The target is a transposon-transfer assisting family protein from unclassified Blautia.

Target sequence: MKLTVEEMILMKSFDHSKRSTAVASIAAEVTSMTDPELKKMCMDLKEKIAAMPDSEFTAIDFTVYDEDLVNAG

Starting nanobody, numbered sequentially along the chain: QVQLQESGGGLVQPGGSLRLSCAASGDISGVLVNGWYRQAPGHQRELVAVKYAFSGAKYTESVKGRFTISRDNARKMVYLQMNSLKPEDTAVYYCNAIQVRLRGGGYRAYDYWGQGTQVTVSS

Predicted starting complex, target first:
Amino acid sequence: MKLTVEEMILMKSFDHSKRSTAVASIAAEVTSMTDPELKKMCMDLKEKIAAMPDSEFTAIDFTVYDEDLVNAG
Amino acid sequence: QVQLQESGGGLVQPGGSLRLSCAASGDISGVLVNGWYRQAPGHQRELVAVKYAFSGAKYTESVKGRFTISRDNARKMVYLQMNSLKPEDTAVYYCNAIQVRLRGGGYRAYDYWGQGTQVTVSS
């Protein structure tokens, strides 16, 4: 199961050190979200990463898009 | 959709401090990443600091411990507090934002930049 660029940006905005920490972090923030669109995106992402194995999550390279931030513009 | 404007730059002596501000206008819902970049003459633009909406911040090595990025959603402001300034910090500083919104059947990322503010550190 692969994350899109947009899902990667969203996941990077949370603690993503391990799959269990990521799920817990999203769940915690969702409780206070007032933007329904952001809330839906976060809930969908949480379900997706909860359904994947830990080994698959650990294999995701979250540094792939850091250079895009540097080179934007 | 989102427009960014930097302010707070200027001339300061080594060891001094400045606070840069980045004012956003428009709809900032879904802004997940805020950044400060800088560009000195003859150099490429480099990342200085980045703030993730629901986690911490990251800094380029040369500014760690001296610069702090922060975000105030109620005021639509992002700040860069710059302490212990050095001549090598002299540059035009740009703020940046990345927004993710639901559009059509999928998610879209939008990238926004300000016009820049000059910081000059000189004795």

All structures and binding effects described here are computed, not measured.

## Variant 1

With Y to F at position 52 (CDR2), predicted binding is about as good as that of the template, the best design so far and initially the starting nanobody. Either ring rests against target K12 and S13, so the hydroxyl appears dispensable in this setting. The template keeps Y52.

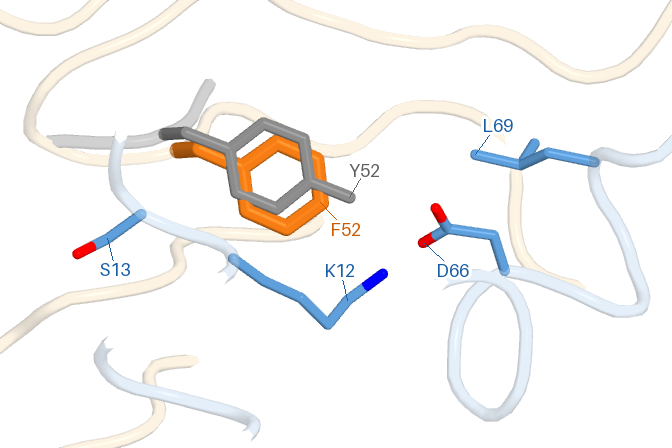
Y to F at position 52 near target K12, S13, D66 and L69, with the old side chain gray, the new one orange and target residues blue. The close-ups each come from a single predicted structure, whose polar contacts are dashed; the discussion ignores those that don't recur across predictions.

## Variant 2

Once Y to F at position 52, L to G at 102 and R to N at 103 are made, the predicted interaction is severely undermined. In CDR3, G102 keeps the backbone hydrogen bond to target E37 but loses the side-chain contact, and N103 forfeits the salt bridge to it. Binder R101 also releases target D35. Because F52 alone is tolerated, the loosened hold on this acidic patch is the likelier cause.

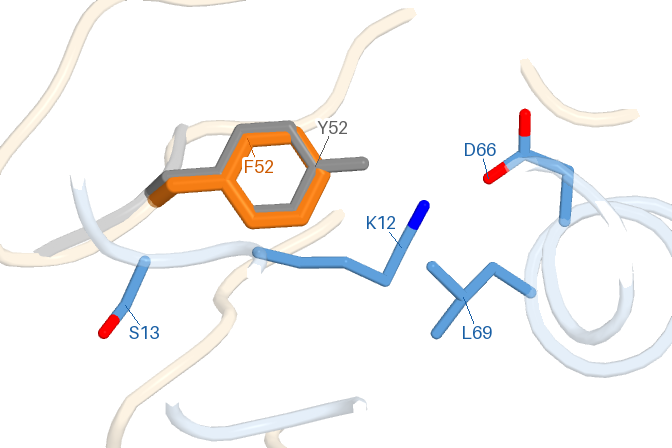
Y to F at position 52, with target K12, S13, D66 and L69.

## Variant 3

The variant assessed here carries F to S at position 54 (CDR2), and its predicted binding is far weaker than the template's. F54 lies among target S13, F14, E29, M33 and L38 and forms a backbone hydrogen bond with S13. Small, polar serine probably cannot fill this largely hydrophobic site, and no reliable binding mode emerges.

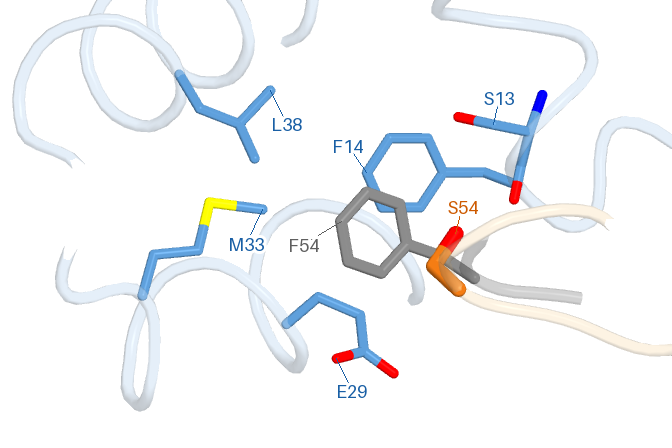
F to S at position 54, overlaid on the template's pose, with target S13, F14, E29, M33 and L38.

## Variant 4

Next to the template, the variant with F to T at position 54 is predicted to bind much worse. Its placement is again uncertain, suggesting that threonine's extra methyl cannot replace a ring against target F14, M33 and L38.

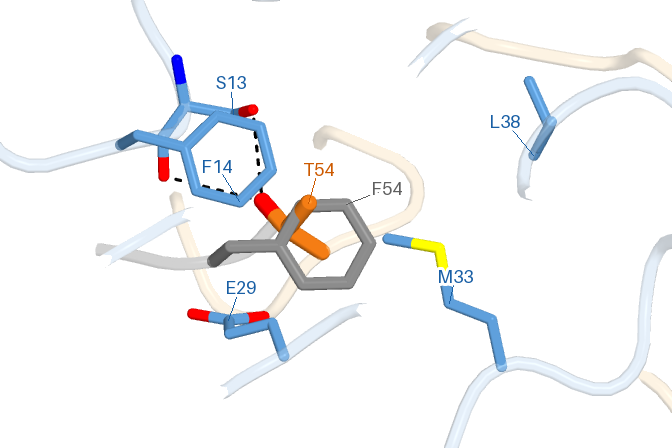
F to T at position 54, with target S13, F14, E29, M33 and L38.

## Variant 5

For the variant with S to G at position 55, R to V at 103 and A to P at 109, modelled binding is far worse. In the template, S55 hydrogen-bonds to the backbone of target S13, R103 pairs with target E37, and A109 grazes target E6 and I9. The variant cannot be placed reliably. Lost charge or altered loop flexibility could contribute, but no edit is isolated.

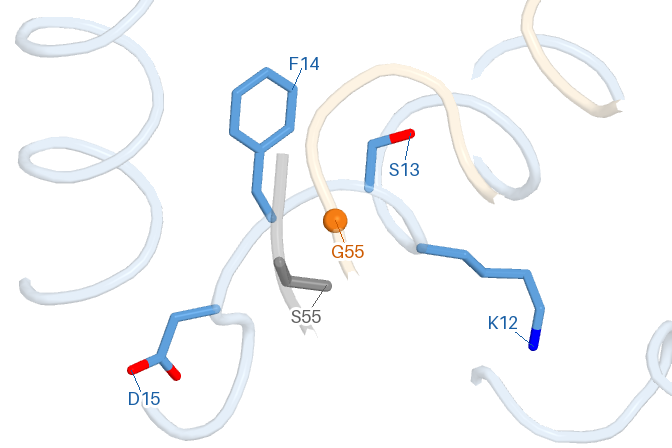
S to G at position 55, with target K12, S13, F14 and D15.

## Variant 6

A to S at position 109 (CDR3) leaves predicted binding essentially level with the template. Serine turns a glancing contact into backbone and side-chain hydrogen bonds with target E6, perhaps only replacing bonds to water. The edit is not kept.

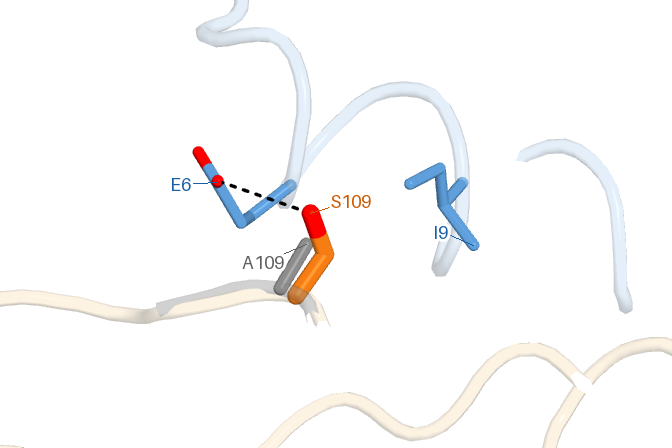
A to S at position 109, with target E6 and I9.

## Variant 7

With S to G at position 29 (CDR1), the target is predicted to be engaged about as well as by the template. Both residues only brush target D35, so the side chain seems to matter little here. S29 stays.

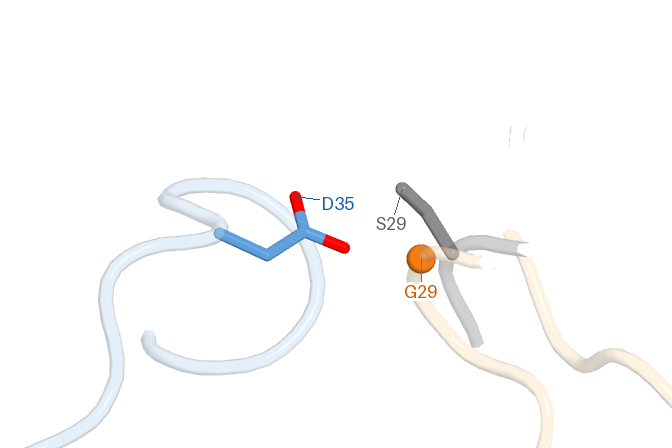
S to G at position 29, with target D35.

## Variant 8

Once L to N at position 32, F to L at 54 and L to Q at 102 are made, the computed interaction is greatly weakened, with no dependable pose. The template's L32, in CDR1, meets target I9 and L10, and its L102 lies along target E37. Making both polar while removing the ring at 54 plausibly strips too much hydrophobic contact, though the effects cannot be separated.

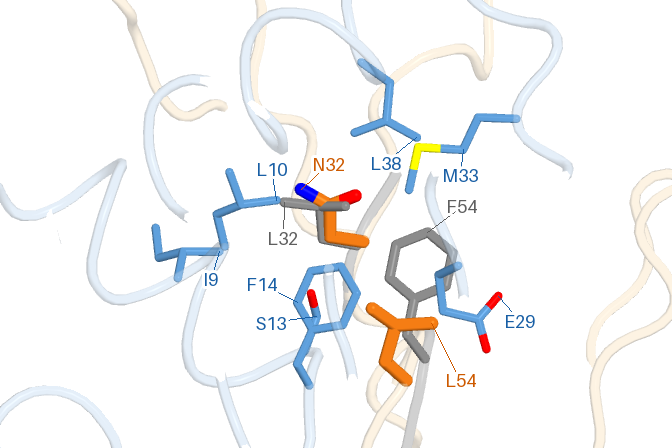
F to L at position 54 and L to N at 32, overlaid on the template's pose, with target I9, L10, S13, F14, M33 and L38.

## Variant 9

This variant carries Y to Q at position 107 (CDR3), and its predicted binding is stronger than the template's. Both side chains lie against target E6 and M41, so the contacts do not explain the gain. Flexible, polar glutamine may better suit this partly charged surface. The variant becomes the template.

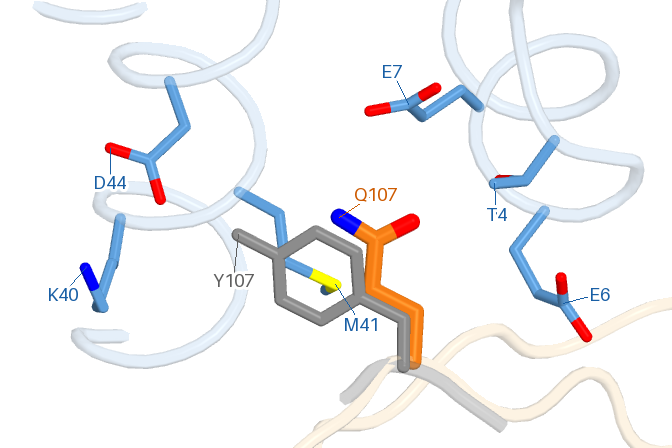
Y to Q at position 107, with target T4, E6, E7, K40, M41 and D44.

## Variant 10

Next to the template, the variant with I to W at position 98 and Q to N at 107 is predicted to bind far worse. N107 retains target E6 and M41, while W98 keeps target I9 but loses L69. Binder L32, F54 and V100 also shed contacts. The bulky indole in CDR3 may wedge the surfaces apart, although the shorter amide could contribute.

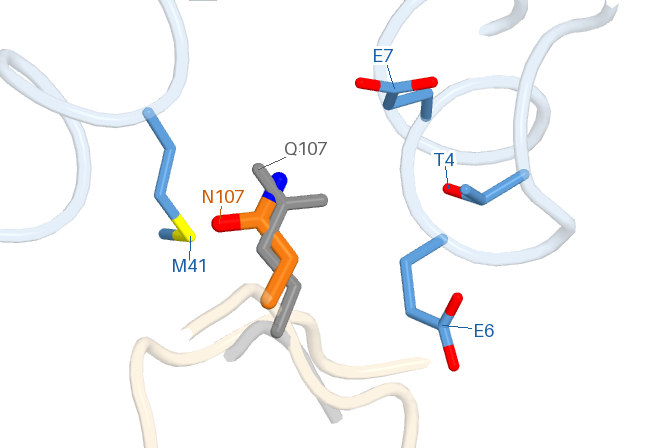
Q to N at position 107, with target T4, E6, E7 and M41.

## Variant 11

For the variant with F to Y at position 54, S to A at 55 and K to I at 58, predicted binding is better. Y54 and A55 preserve the backbone hydrogen bonds to target S13 and the contact with F14, though the ring leaves target L38. Neither residue at 58 contacts the target consistently. Binder V33, Y52 and I98 now reach target D66, suggesting a favorable reseating that cannot be credited to one edit. All three edits enter the template.

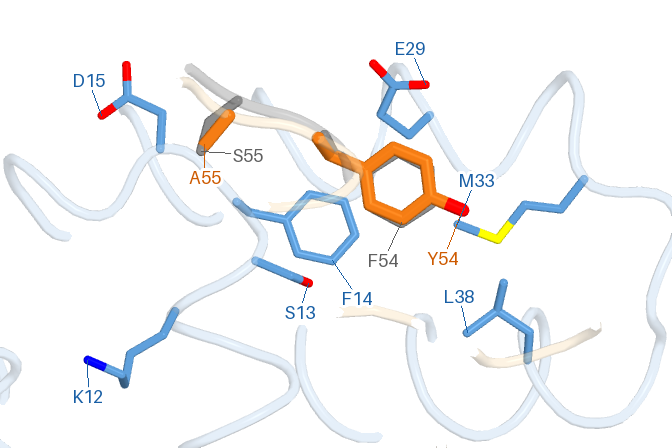
F to Y at position 54 and S to A at 55, with target S13, F14, E29, M33 and L38.

## Variant 12

Y to F at position 52 sends predicted binding sharply down from the current template. Y52 now hydrogen-bonds to target D66, which phenylalanine cannot do. F52 merely skims target S13, the pose shifts, and binder V33 and I98 lose D66 too. The hydroxyl, dispensable in variant 1, apparently matters once it has a partner.

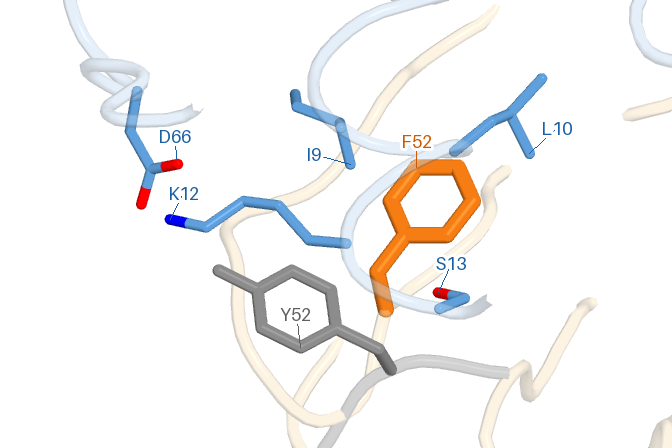
Y to F at position 52, with target I9, L10, K12, S13 and D66.

## Variant 13

With L to I at position 32 and R to I at 101, modelled engagement is far poorer than the template's. I32 keeps target L10 and S13 and adds I9, but I101 gives up the salt bridges to target D35 and E37. Binder V33, Y52 and I98 also lose contact with target D66. The missing positive charge is the likelier cause, though it is not tested alone.

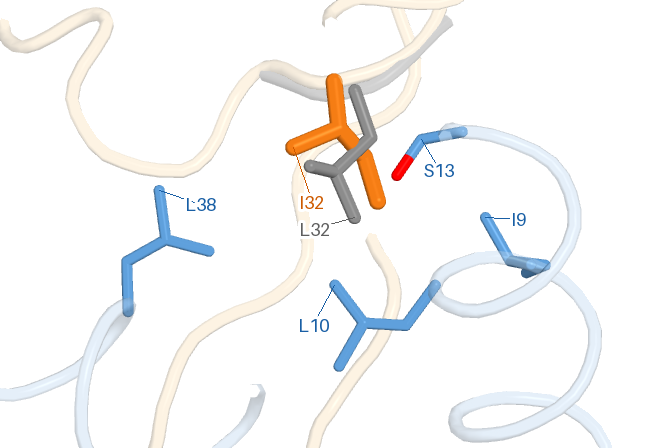
L to I at position 32, with target I9, L10, S13 and L38.

## Variant 14

Once Y to F at position 54 and L to D at 102 are made, the predicted interaction is badly undermined and the pose becomes uncertain. Earlier templates accommodate F54, so suspicion falls on D102, which puts a negative charge where leucine lay against target E37 and M41. Repulsion from E37 is plausible but unproven.

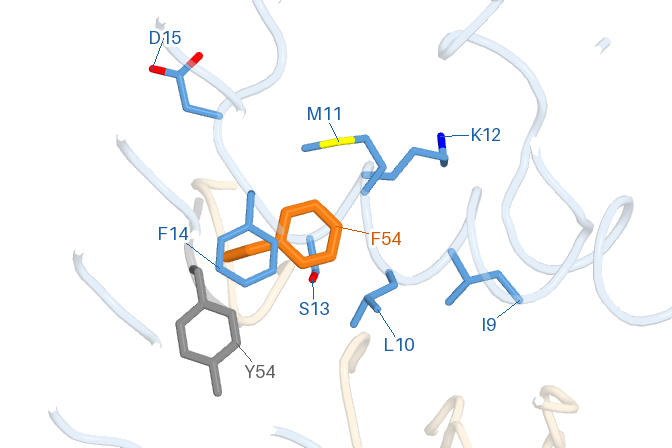
Y to F at position 54, overlaid on the template's pose, with target I9 through D15.

## Variant 15

The variant assessed here combines L to V at position 32 with V to L at 100, and its predicted binding exceeds the template's. V32 trades target L10 for L38, while the longer L100 in CDR3 takes up L10 alongside E6, I9 and M41. Binder Y54 regains target L38, and hydrogen bonds form from binder G30 to target D35 and binder Y52 to target K12. The size changes appear complementary, and both are carried forward.

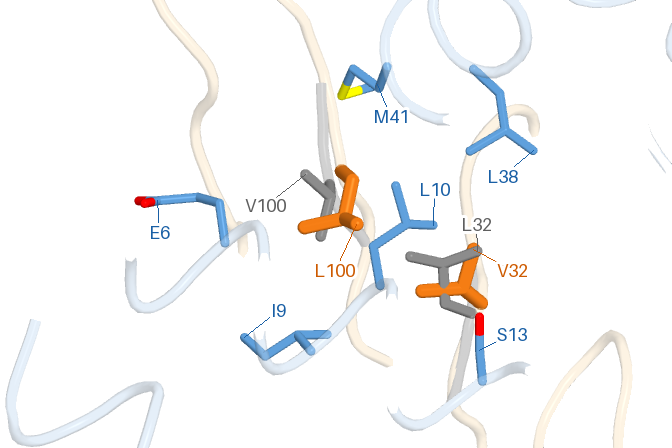
V to L at position 100 and L to V at 32, with target E6, I9, L10, S13, L38 and M41.

## Variant 16

Next to the template, the variant with S to D at position 29, L to N at 100 and L to T at 102 is predicted to bind much worse, in a different pose. N100 leaves its hydrophobic site for target V5, T102 loses target E37, K40 and M41, and D29 loses target D35. Reduced hydrophobic contact and repulsion between the aspartates may both contribute.

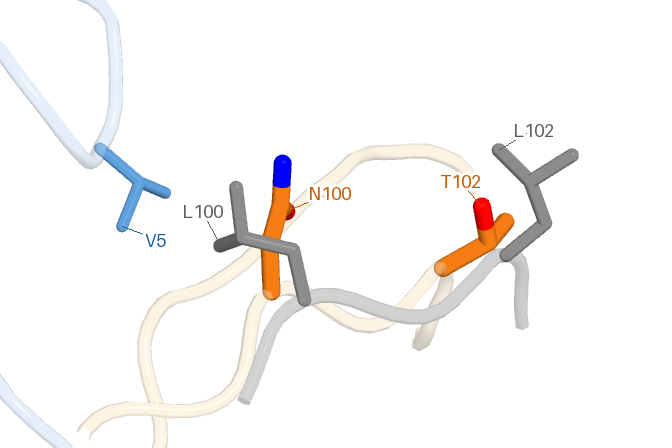
L to N at position 100 and L to T at 102, with the template overlaid on the new pose and target V5 shown.

## Variant 17

For the variant with I to Y at position 98 and R to Q at 108, computed binding is far worse. Y98 keeps target I9 but exchanges D66 and V70 for L69, and binder framework R45 loses its salt bridge to target E67. Either residue at 108 hardly reaches target E6. As in variant 10, a large ring at 98 seems to fit poorly, though neither variant isolates it.

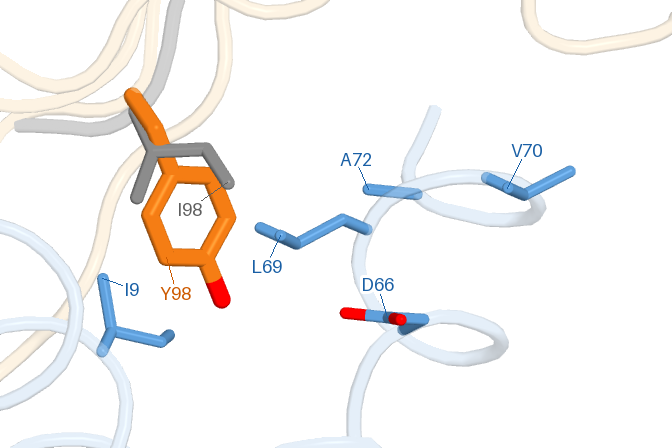
I to Y at position 98, with target I9, D66, L69, V70 and A72.

## Final design and target preferences

Variant 15 is the best design overall, predicted to bind far better than the starting nanobody. It differs from the start at V32, Y54, A55, I58, L100 and Q107.

Final sequence: QVQLQESGGGLVQPGGSLRLSCAASGDISGVVVNGWYRQAPGHQRELVAVKYAYAGAIYTESVKGRFTISRDNARKMVYLQMNSLKPEDTAVYYCNAIQLRLRGGGQRAYDYWGQGTQVTVSS

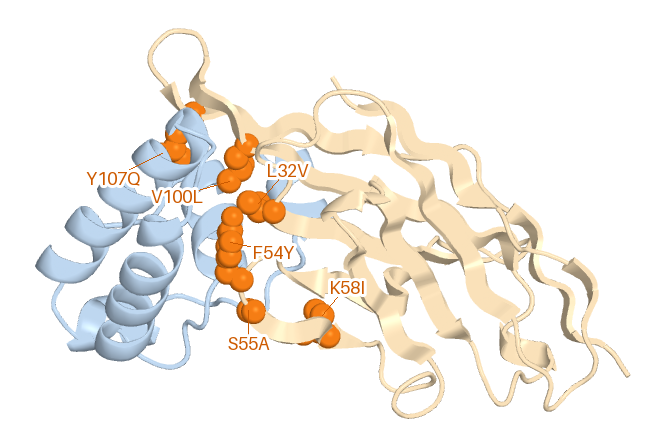
The final complex, with the target pale blue, the binder pale orange and side chains that differ from the start as orange spheres.

The predictions favor an aromatic residue at binder position 54 against target F14, M33 and L38, with the backbone of positions 54 and 55 bonded to target S13. Position 52 needs tyrosine once target D66 is within reach of its hydroxyl. Aliphatic side chains suit the hydrophobic surface around target I9, L10, L38 and M41, with V32, I98 and L100 the best combination tried. The acidic patch at target D35 and E37 favors arginines at binder positions 101 and 103, with leucine between them, and glutamine is preferred to tyrosine at 107.

The predictions disfavor small polar residues at 54. Less certainly, because these edits come in combinations, they also disfavor large rings at 98, polar replacements at 32, 100 and 102, loss of the arginines at 101 and 103, and negative charge near target D35 and E37.